Reading the interface of a nanobody designed against FabZ

The target is FabZ, a 3-hydroxyacyl-[acyl-carrier-protein] dehydratase from Actinomycetes, and the binder is a nanobody of 119 residues. Every structure and outcome here is a computed prediction, untested by experiment.

Target sequence: MTAYGIDRIKNTIPHRGEMLLVDRVTQVTPGESLTALKAVSGNEPCYTPLGQDAAAADYAYPTSLVIESWAQSAVLLSVWENPNPDVLAGKVELAGAINEVAFGVRVHPGDVLEHRVRLVKSVDETAILAGETYAAGREVLRISSFVVALRDVSELLPAPDRALSKV

Starting nanobody, numbered sequentially along the chain: EVQLVESGGGLVKPGGSLRLSCAASGFTVDGKSMFWFRQAPGKEREFVSAILFLDVIHYADSVKGRFTISRDNAKNSLYLQMNSLRAEDTAVYYCVTVLWEDEEFPTYWGQGTLVTVSS

Backbone model:
Amino acid sequence: MTAYGIDRIKNTIPHRGEMLLVDRVTQVTPGESLTALKAVSGNEPCYTPLGQDAAAADYAYPTSLVIESWAQSAVLLSVWENPNPDVLAGKVELAGAINEVAFGVRVHPGDVLEHRVRLVKSVDETAILAGETYAAGREVLRISSFVVALRDVSELLPAPDRALSKV
Amino acid sequence: EVQLVESGGGLVKPGGSLRLSCAASGFTVDGKSMFWFRQAPGKEREFVSAILFLDVIHYADSVKGRFTISRDNAKNSLYLQMNSLRAEDTAVYYCVTVLWEDEEFPTYWGQGTLVTVSS
Repeated sequence: MTAYGIDRIKNTIPHRGEMLLVDRVTQVTPGESLTALKAVSGNEPCYTPLGQDAAAADYAYPTSLVIESWAQSAVLLSVWENPNPDVLAGKVELAGAINEVAFGVRVHPGDVLEHRVRLVKSVDETAILAGETYAAGREVLRISSFVVALRDVSELLPAPDRALSKV
Repeated sequence: EVQLVESGGGLVKPGGSLRLSCAASGFTVDGKSMFWFRQAPGKEREFVSAILFLDVIHYADSVKGRFTISRDNAKNSLYLQMNSLRAEDTAVYYCVTVLWEDEEFPTYWGQGTLVTVSS
């Protein structure tokens, strides 16, 4: 079983700094499934506004960031064999729908998110992914489908003479 | 109906600042890939900046450090803060998004707002 660290992740997806929300890949079967980890720290940027009187419940990790962390893991699977670490040198990542999102237990500093991602369907450079997130064996998040595609920035330019049309 | 309406363009002296706004309707900007493009007189449209669906932000080299892209989900809007403006920044600026519709990724463009940087 081969684990991959932050160096491989940064060479696979373009997310950086405070927006890089995946720390390790613990399992990958290219074209099928991936498991990734995100450690939740007490120093996460989302906690910066909290004062010294904040209670433990105020440190719940935002569910929106759980979704983003899972989605980065889904992108890791979708581009594992064709890395896209630099958007302007590669392709832009386009999001389609995220469907049937269910939330489970809350997450706090000291927890480790375990994202499980499965490739449901892939046609050309469009992928549909599904999966779950766990913390200490308990379900945090479940997503039935997430659509992602890759396109060159040049493909976004309008065709000549399209003054009144929408695409 | 998807619409993108840009505003905030105008005449500014070199070294000045402008903030462009793009009001979106027909979809929510949260979690969408959104872009600024520009077209200078006599030139092709060119990429300026992007904020992608996972909040990955990119800038063209010519504007890096001077322009800042952001979105406001409560106002359903995209912004471009332009500082230290130069004559070569004179262009029509376009707000652009790509959405998932009917198993395709159609691209939507606003009508543009003119920025003129001149003494």

The nanobody's Phe53, Trp100 and Phe105 lie across target strands around Ala95 and Val147. Its Leu54 and Val56 reach target His15, while framework residues Phe37 and Trp109 meet target Leu156 and Leu157. Each mutant edits the running best, initially this design. Edited residues are always the binder's, and the residues they touch are the target's.

Problem 1. Phe53 in CDR2 covers target Glu93 to Ala95, Phe146 and Val148; Pro106 has no steady contact. Suppose Phe53→Ser/Pro106→Asn were present. Would predicted binding be poorer?

Solution. No, about as good as before, so the starting design stays. Ser53 keeps only Ala95, suggesting that the ring's broad coverage is not essential.

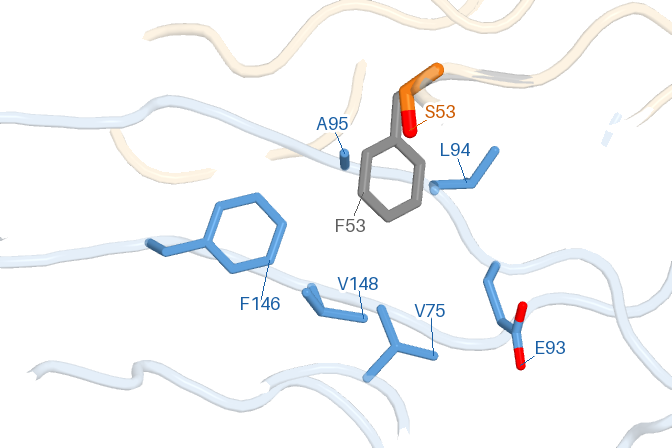
Phe53→Ser near target Ala95 and Phe146, with the old side chain gray, the new one orange and target residues blue. Only one of the repeated predictions is pictured each time, with dashes for its possible hydrogen bonds; the text follows the consensus of the predictions, so the two can differ.

Problem 2. His58 touches target Val87, Val98 meets Leu94 and Leu156, and Pro106 has no partner. Say whether His58→Ile/Val98→Phe/Pro106→Gln hurts or helps predicted binding.

Solution. Neither, and the edits are dropped. Ile58 adds target Leu88, and Phe98 keeps the same partners. Losses elsewhere, including binder Trp109's hydrogen bond to target Leu156, may offset the added packing.

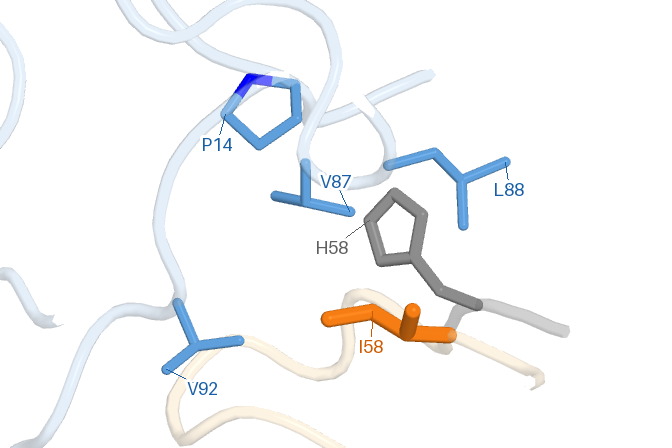
His58→Ile beside target Val87 and Leu88.

Problem 3. Phe35 in CDR1 rests against target Val92 and Leu156; Tyr108 makes no lasting contact. Say what Phe35→Gln/Tyr108→Gln does to the modelled interaction.

Solution. It loosens the predicted interaction. The mutant cannot be placed reliably, but a polar amide probably suits those two hydrophobic side chains less than a ring does.

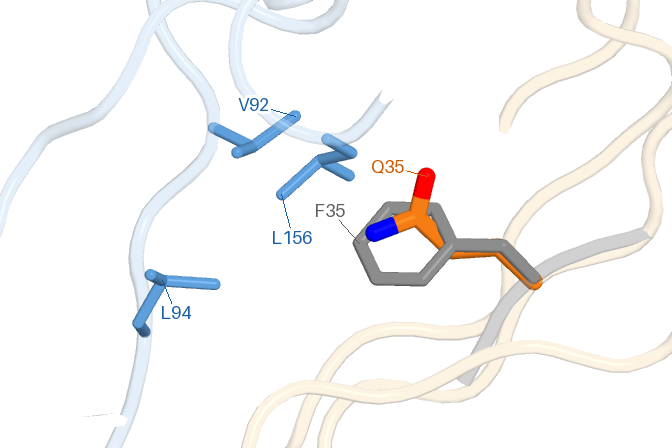
Phe35→Gln, overlaid on the earlier pose, near target Val92 and Leu156.

Problem 4. Phe53 covers the target strands around Ala95, and Thr107 grazes Leu156. Is the nanobody predicted to bind better with Phe53→Ile/Thr107→Leu?

Solution. No, worse, and there is no dependable pose to explain why. Serine was tolerated at 53, so losing the ring seems an insufficient reason; the shape of either new side chain could matter.

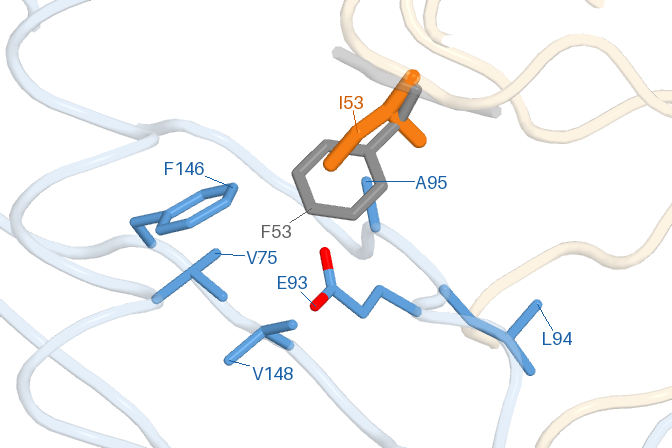
Phe53→Ile, overlaid on the earlier pose, near target Ala95 and Phe146.

Problem 5. In CDR3, Trp100 lies on target Gly96, Thr126 and Val147, Pro106 has no partner, and Thr107 brushes Leu156. With Trp100→Tyr/Pro106→Tyr/Thr107→Val, would predicted binding be poorer?

Solution. No, better, and this becomes the running best. Tyr100 covers Gly96, Ala97 and Val147, Tyr106 finds no steady partner, and Val107 settles against Leu156. Replacing threonine's hydroxyl with a methyl plausibly suits that leucine, though no edit is isolated.

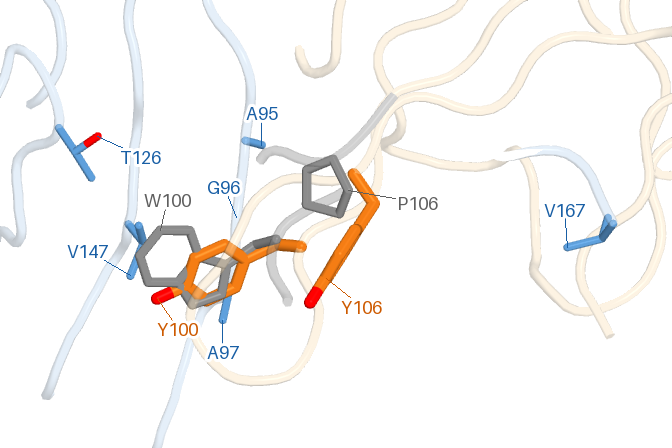
Trp100→Tyr/Pro106→Tyr with target Gly96, Val147 and Val167.

Problem 6. Ser33 hydrogen-bonds to the backbone of target Glu93, and Tyr100 covers Gly96, Ala97 and Val147. Say whether Ser33→Gln/Tyr100→Trp hurts or helps predicted binding.

Solution. It helps, and both edits are carried forward. Trp100 keeps the same partners, while Gln33 lies against Leu94 and hydrogen-bonds to the Ala95 backbone. Glutamine's longer reach may supply the gain, although the edits came together.

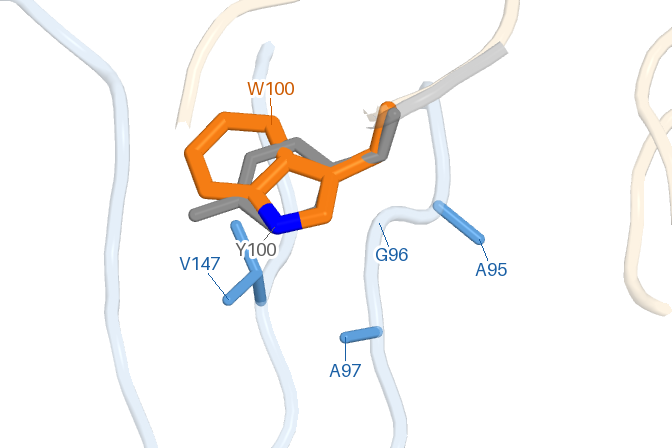
Tyr100→Trp over target Gly96, Ala97 and Val147.

Problem 7. Val56 touches target Pro14 and His15, and Trp100 sits over Gly96. Phe105 spans Leu94 to Gly96, Val147, Ala149 and Val167, with a backbone hydrogen bond to the last. What does Val56→Leu/Trp100→Leu/Phe105→Ser do to the modelled interaction?

Solution. It is predicted to loosen greatly. Leu56 keeps only Pro14, Leu100 moves onto part of Phe105's former patch, and Ser105 merely grazes Arg151. Losing both rings probably outweighs a new salt bridge from binder Glu103 to target Lys121.

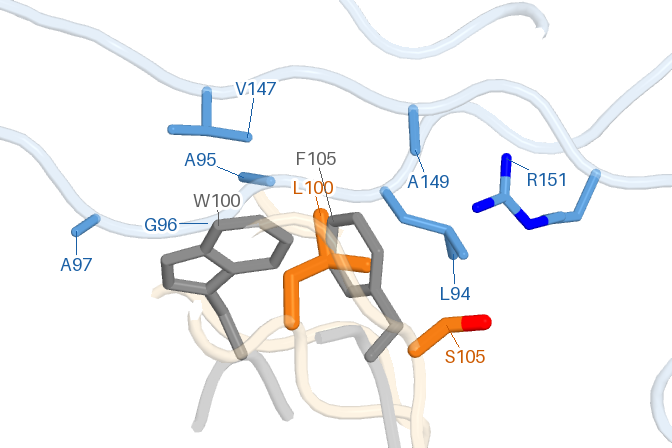
Trp100→Leu/Phe105→Ser near target Leu94, Gly96 and Ala149.

Problem 8. Leu52 skims target Val87 and Glu93, Val56 meets Pro14 and His15, and Phe105 covers the strands around Leu94. Is binding expected to improve with Leu52→Ile/Val56→Phe/Phe105→Asp?

Solution. No, it is far worse, and no reliable pose emerges. Burying aspartate's charge on a hydrophobic patch is a likely cost, though the other edits may contribute.

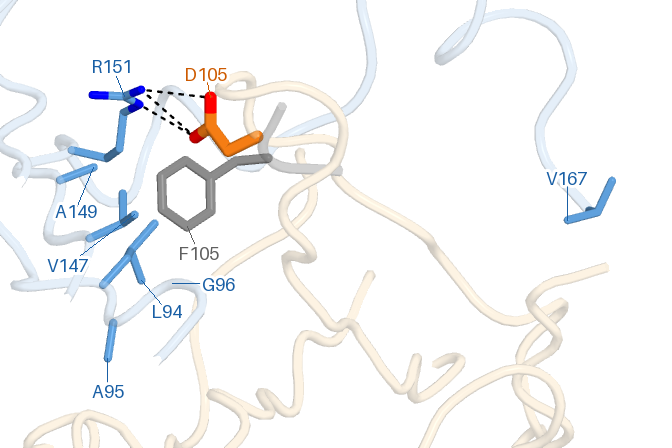
Phe105→Asp near target Leu94, Val147 and Ala149.

Problem 9. Leu52 skims target Val87 and Glu93, Phe53 covers Glu93 to Ala95 and Phe146, and His58 touches Val87. Suppose Leu52→Tyr/Phe53→Leu/His58→Tyr were present. Would predicted binding be poorer?

Solution. Yes, poorer. Tyr52 hydrogen-bonds to the Glu93 backbone and Tyr58 to Glu68 and Gln72, but Leu53 hardly reaches the strand. The pose shifts, and binder Phe35, Phe37 and Phe47 lose target Leu156, Leu157 and Val153 respectively. The new bonds apparently cannot repay that packing.

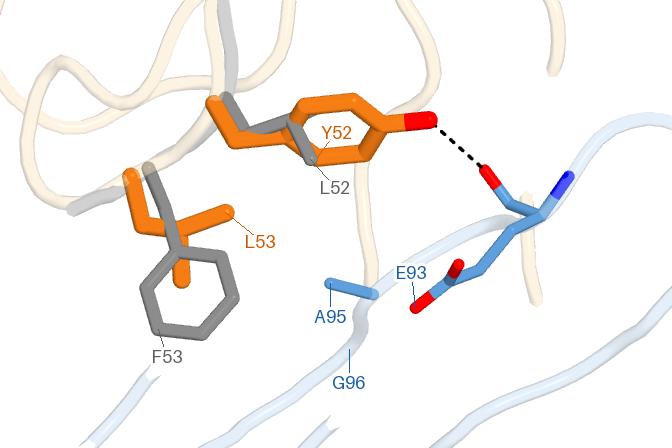
Leu52→Tyr/Phe53→Leu near target Glu93 and Ala95, with the old binder overlaid on the new pose.

Problem 10. Gln33 engages target Leu94 and Ala95; Val107 touches Leu156 and shares a backbone hydrogen bond with Ser165. Say whether Gln33→Ala/Val107→Thr hurts or helps predicted binding.

Solution. It hurts badly. Ala33 loses the hydrogen bond and scarcely reaches Leu94. Thr107 keeps its backbone bond, but both it and binder Val98 lose their packing against target Leu156. Either side chain, or both, could account for the drop.

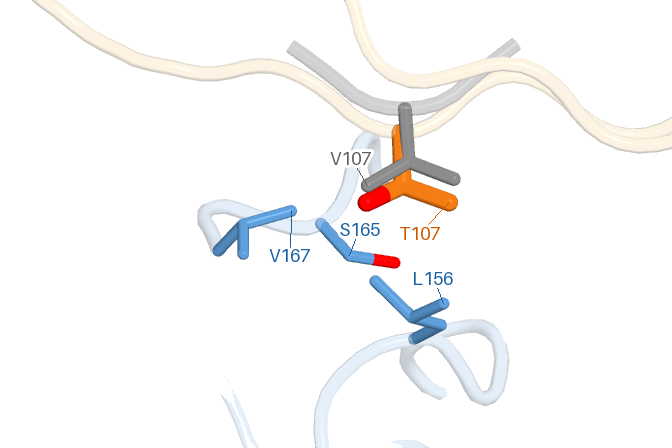
Val107→Thr beside target Leu156, Ser165 and Val167.

Problem 11. Leu52 lightly touches target Val87 and Glu93, and Tyr106 now rests on Lys166. Say what Leu52→Glu/Tyr106→His does to the modelled interaction.

Solution. The predicted interaction loosens sharply. Glu52 has no steady partner, His106 only brushes Lys166, and a shifted pose costs binder Phe35, Phe37 and Phe47 some packing. Repulsion between binder Glu52 and target Glu93 is one possible cause.

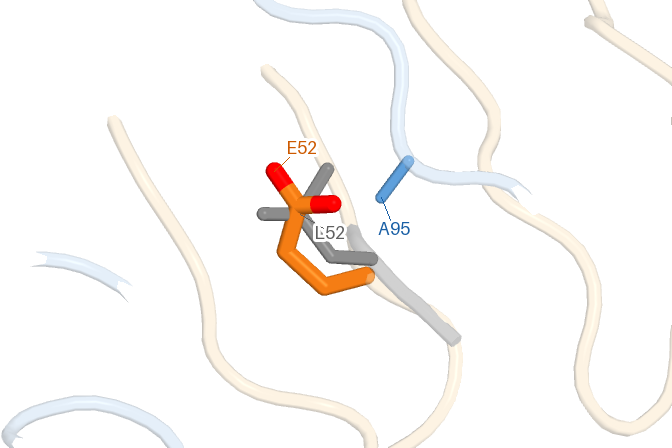
Leu52→Glu near target Ala95, with the old binder overlaid on the new pose.

Problem 12. Gly31 has no steady contact, and Trp100 covers target Gly96, Ala97 and Val147. Is the nanobody predicted to bind better with Gly31→Asn/Trp100→Tyr?

Solution. Yes, better, making this the running best. Asn31 has no steady contact either, Tyr100 keeps the same partners, and binder Phe53 gains target Ile98. These small differences do not clearly explain the improvement.

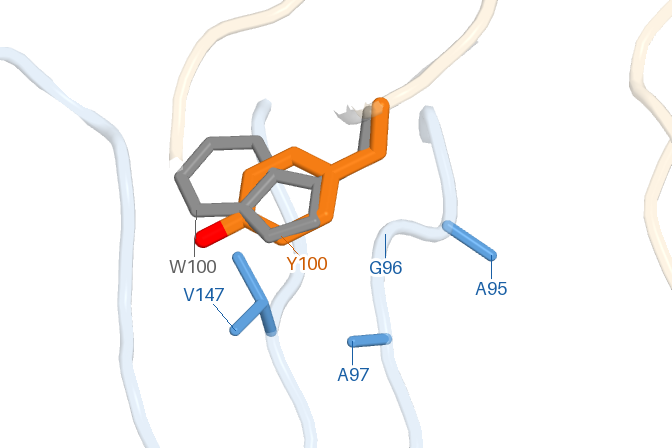
Trp100→Tyr over target Gly96, Ala97 and Val147.

Problem 13. Phe35 bridges target Val92 and Leu156, and Leu54 touches Glu68. Would Phe35→Arg/Leu54→Asn make predicted binding poorer?

Solution. Yes, far poorer, with no trustworthy placement. Arginine would bring a charge between hydrophobic side chains, a plausible penalty that cannot be separated from the edit at 54.

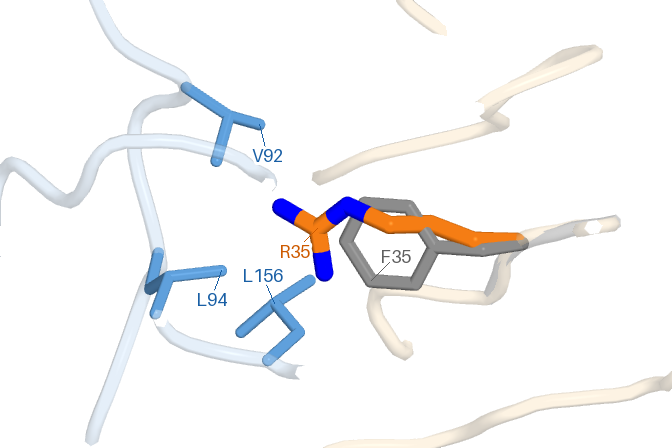
Phe35→Arg, overlaid on the earlier pose, near target Val92 and Leu156.

Problem 14. Phe35 meets target Val92 and Leu156, Val56 touches His15, and Val107 engages Leu156, Ser165 and Val167. Say whether Phe35→Tyr/Val56→Ser/Val107→Asp hurts or helps predicted binding.

Solution. It hurts greatly, and the pose is uncertain. Each edit puts a polar group where a nonpolar side chain packed, so the cost of shedding water may go unrepaid.

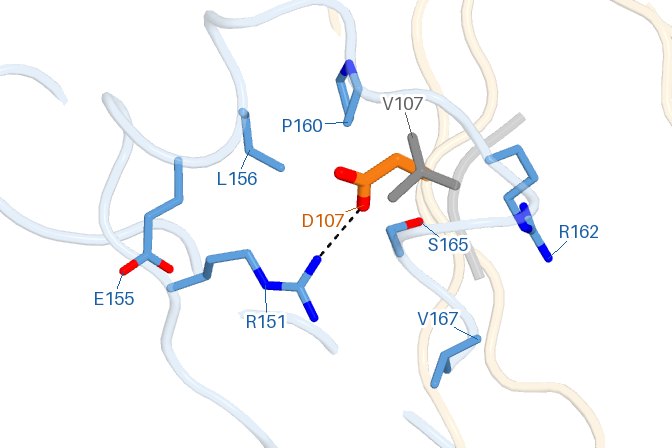
Val107→Asp near target Leu156, Ser165 and Val167.

Problem 15. Gln33 holds target Leu94 and Ala95, Tyr100 lies over Gly96, and Val107 engages Leu156, Ser165 and Val167. What does Gln33→Ala/Tyr100→Trp/Val107→Thr do to the modelled interaction?

Solution. It is predicted to become far looser. Trp100 keeps tyrosine's partners, but Ala33 and Thr107 only graze Leu94 and Leu156 respectively. The same two edits fared badly in Problem 10, which points to them more than to the ring exchange.

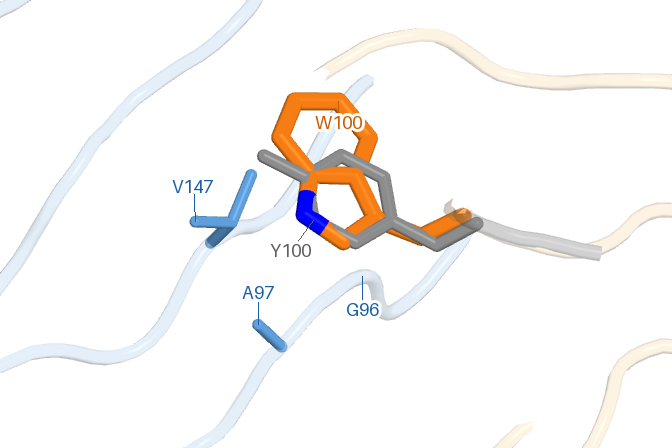
Tyr100→Trp beside target Gly96, Ala97 and Val147.

Problem 16. Gln33 engages target Leu94 and Ala95, and Tyr106 lies against Lys166. Is binding expected to improve with Gln33→Ser/Tyr106→Lys?

Solution. No, it is far worse. Ser33 only skims the strand, Lys106 has no steady partner, and binder Glu104 loses its salt bridge to target Lys166. Shorter reach at 33 and repulsion between the lysines may both contribute.

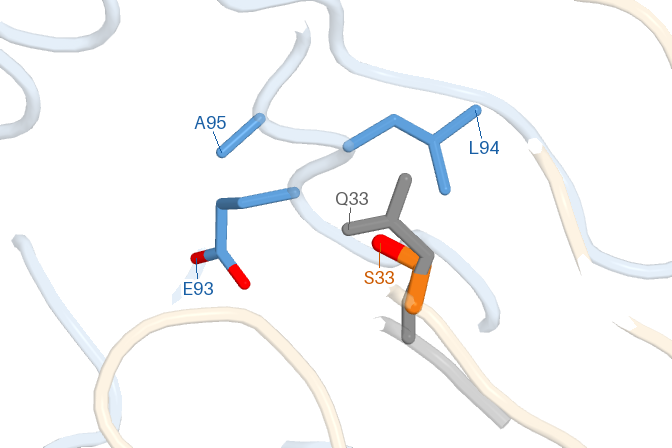
Gln33→Ser beside target Glu93, Leu94 and Ala95.

Problem 17. His58 touches target Pro14 and Val87, and Val107 engages Leu156, Ser165 and Val167. Suppose His58→Arg/Val107→Thr were present. Would predicted binding be poorer?

Solution. Yes, poorer. Arg58 keeps Val87 and hydrogen-bonds to the Pro14 backbone, but Thr107 retains only Leu156, and binder Phe35 loses target Val92. This fits a preference for valine at 107, though arginine may share the blame.

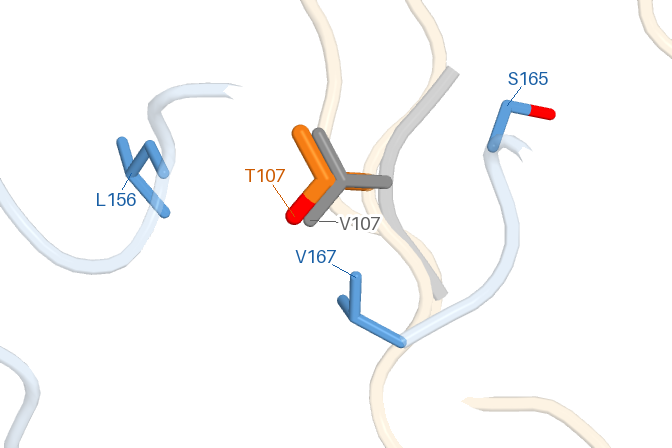
Val107→Thr near target Leu156, Ser165 and Val167.

Problem 18. Phe35 bridges target Val92 and Leu156, Tyr59 brushes Leu88, and Phe105 covers the strands and Val167. Say whether Phe35→Met/Tyr59→Lys/Phe105→Lys hurts or helps predicted binding.

Solution. It hurts severely, leaving no pose firm enough to interpret. Flexible chains probably replace the two phenylalanine rings poorly, especially a charged one at 105.

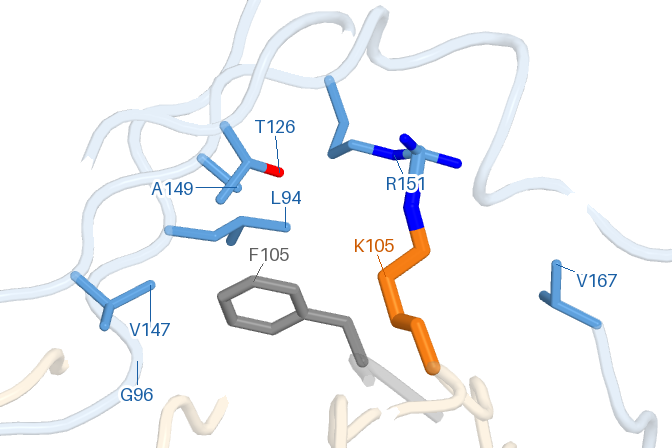
Phe105→Lys near target Leu94, Val147 and Ala149.

The overall best is the mutant from Problem 12, which carries Gly31→Asn/Ser33→Gln/Trp100→Tyr/Pro106→Tyr/Thr107→Val relative to the start. It is predicted to bind far better than the starting design, with moderate confidence in its interface.

Final sequence: EVQLVESGGGLVKPGGSLRLSCAASGFTVDNKQMFWFRQAPGKEREFVSAILFLDVIHYADSVKGRFTISRDNAKNSLYLQMNSLRAEDTAVYYCVTVLYEDEEFYVYWGQGTLVTVSS

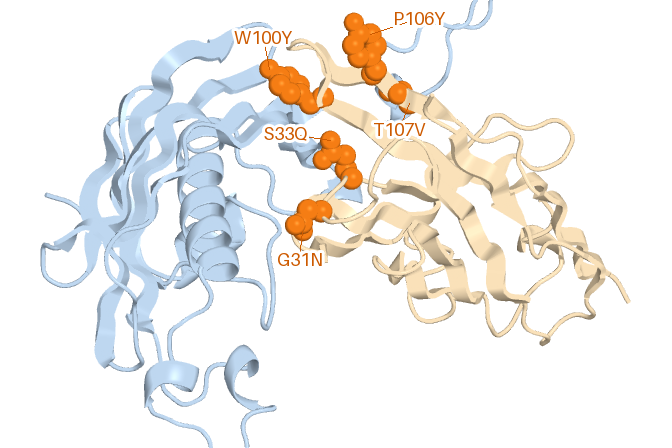
The final complex, with the target pale blue, the binder pale orange and side chains that differ from the start as orange spheres.

The predictions favor a binder that covers the target's strand surface around Leu94, Gly96 and Val147 while enclosing target Leu156. On the binder, that means phenylalanine at 35 and 105, an aromatic ring at 100 and a compact hydrophobic valine at 107, supported by Val98 and framework Phe37, Phe47 and Trp109. Tyrosine and tryptophan at 100 both appear in improved designs.

Favored polar residues have specific partners: binder Gln33 reaches the backbone of target Ala95, while binder Glu104 and Tyr106 meet target Lys166. Binder positions 53 and 58 tolerate some replacements, though others appear in poorer mutants. The predictions disfavor polar or charged side chains at binder positions 35, 105 and 107, short ones at 33, like charges near target Glu93 or Lys166, and hydrogen bonds gained at the expense of packing. Because every mutant combines edits, these preferences remain inferences from the overall pattern.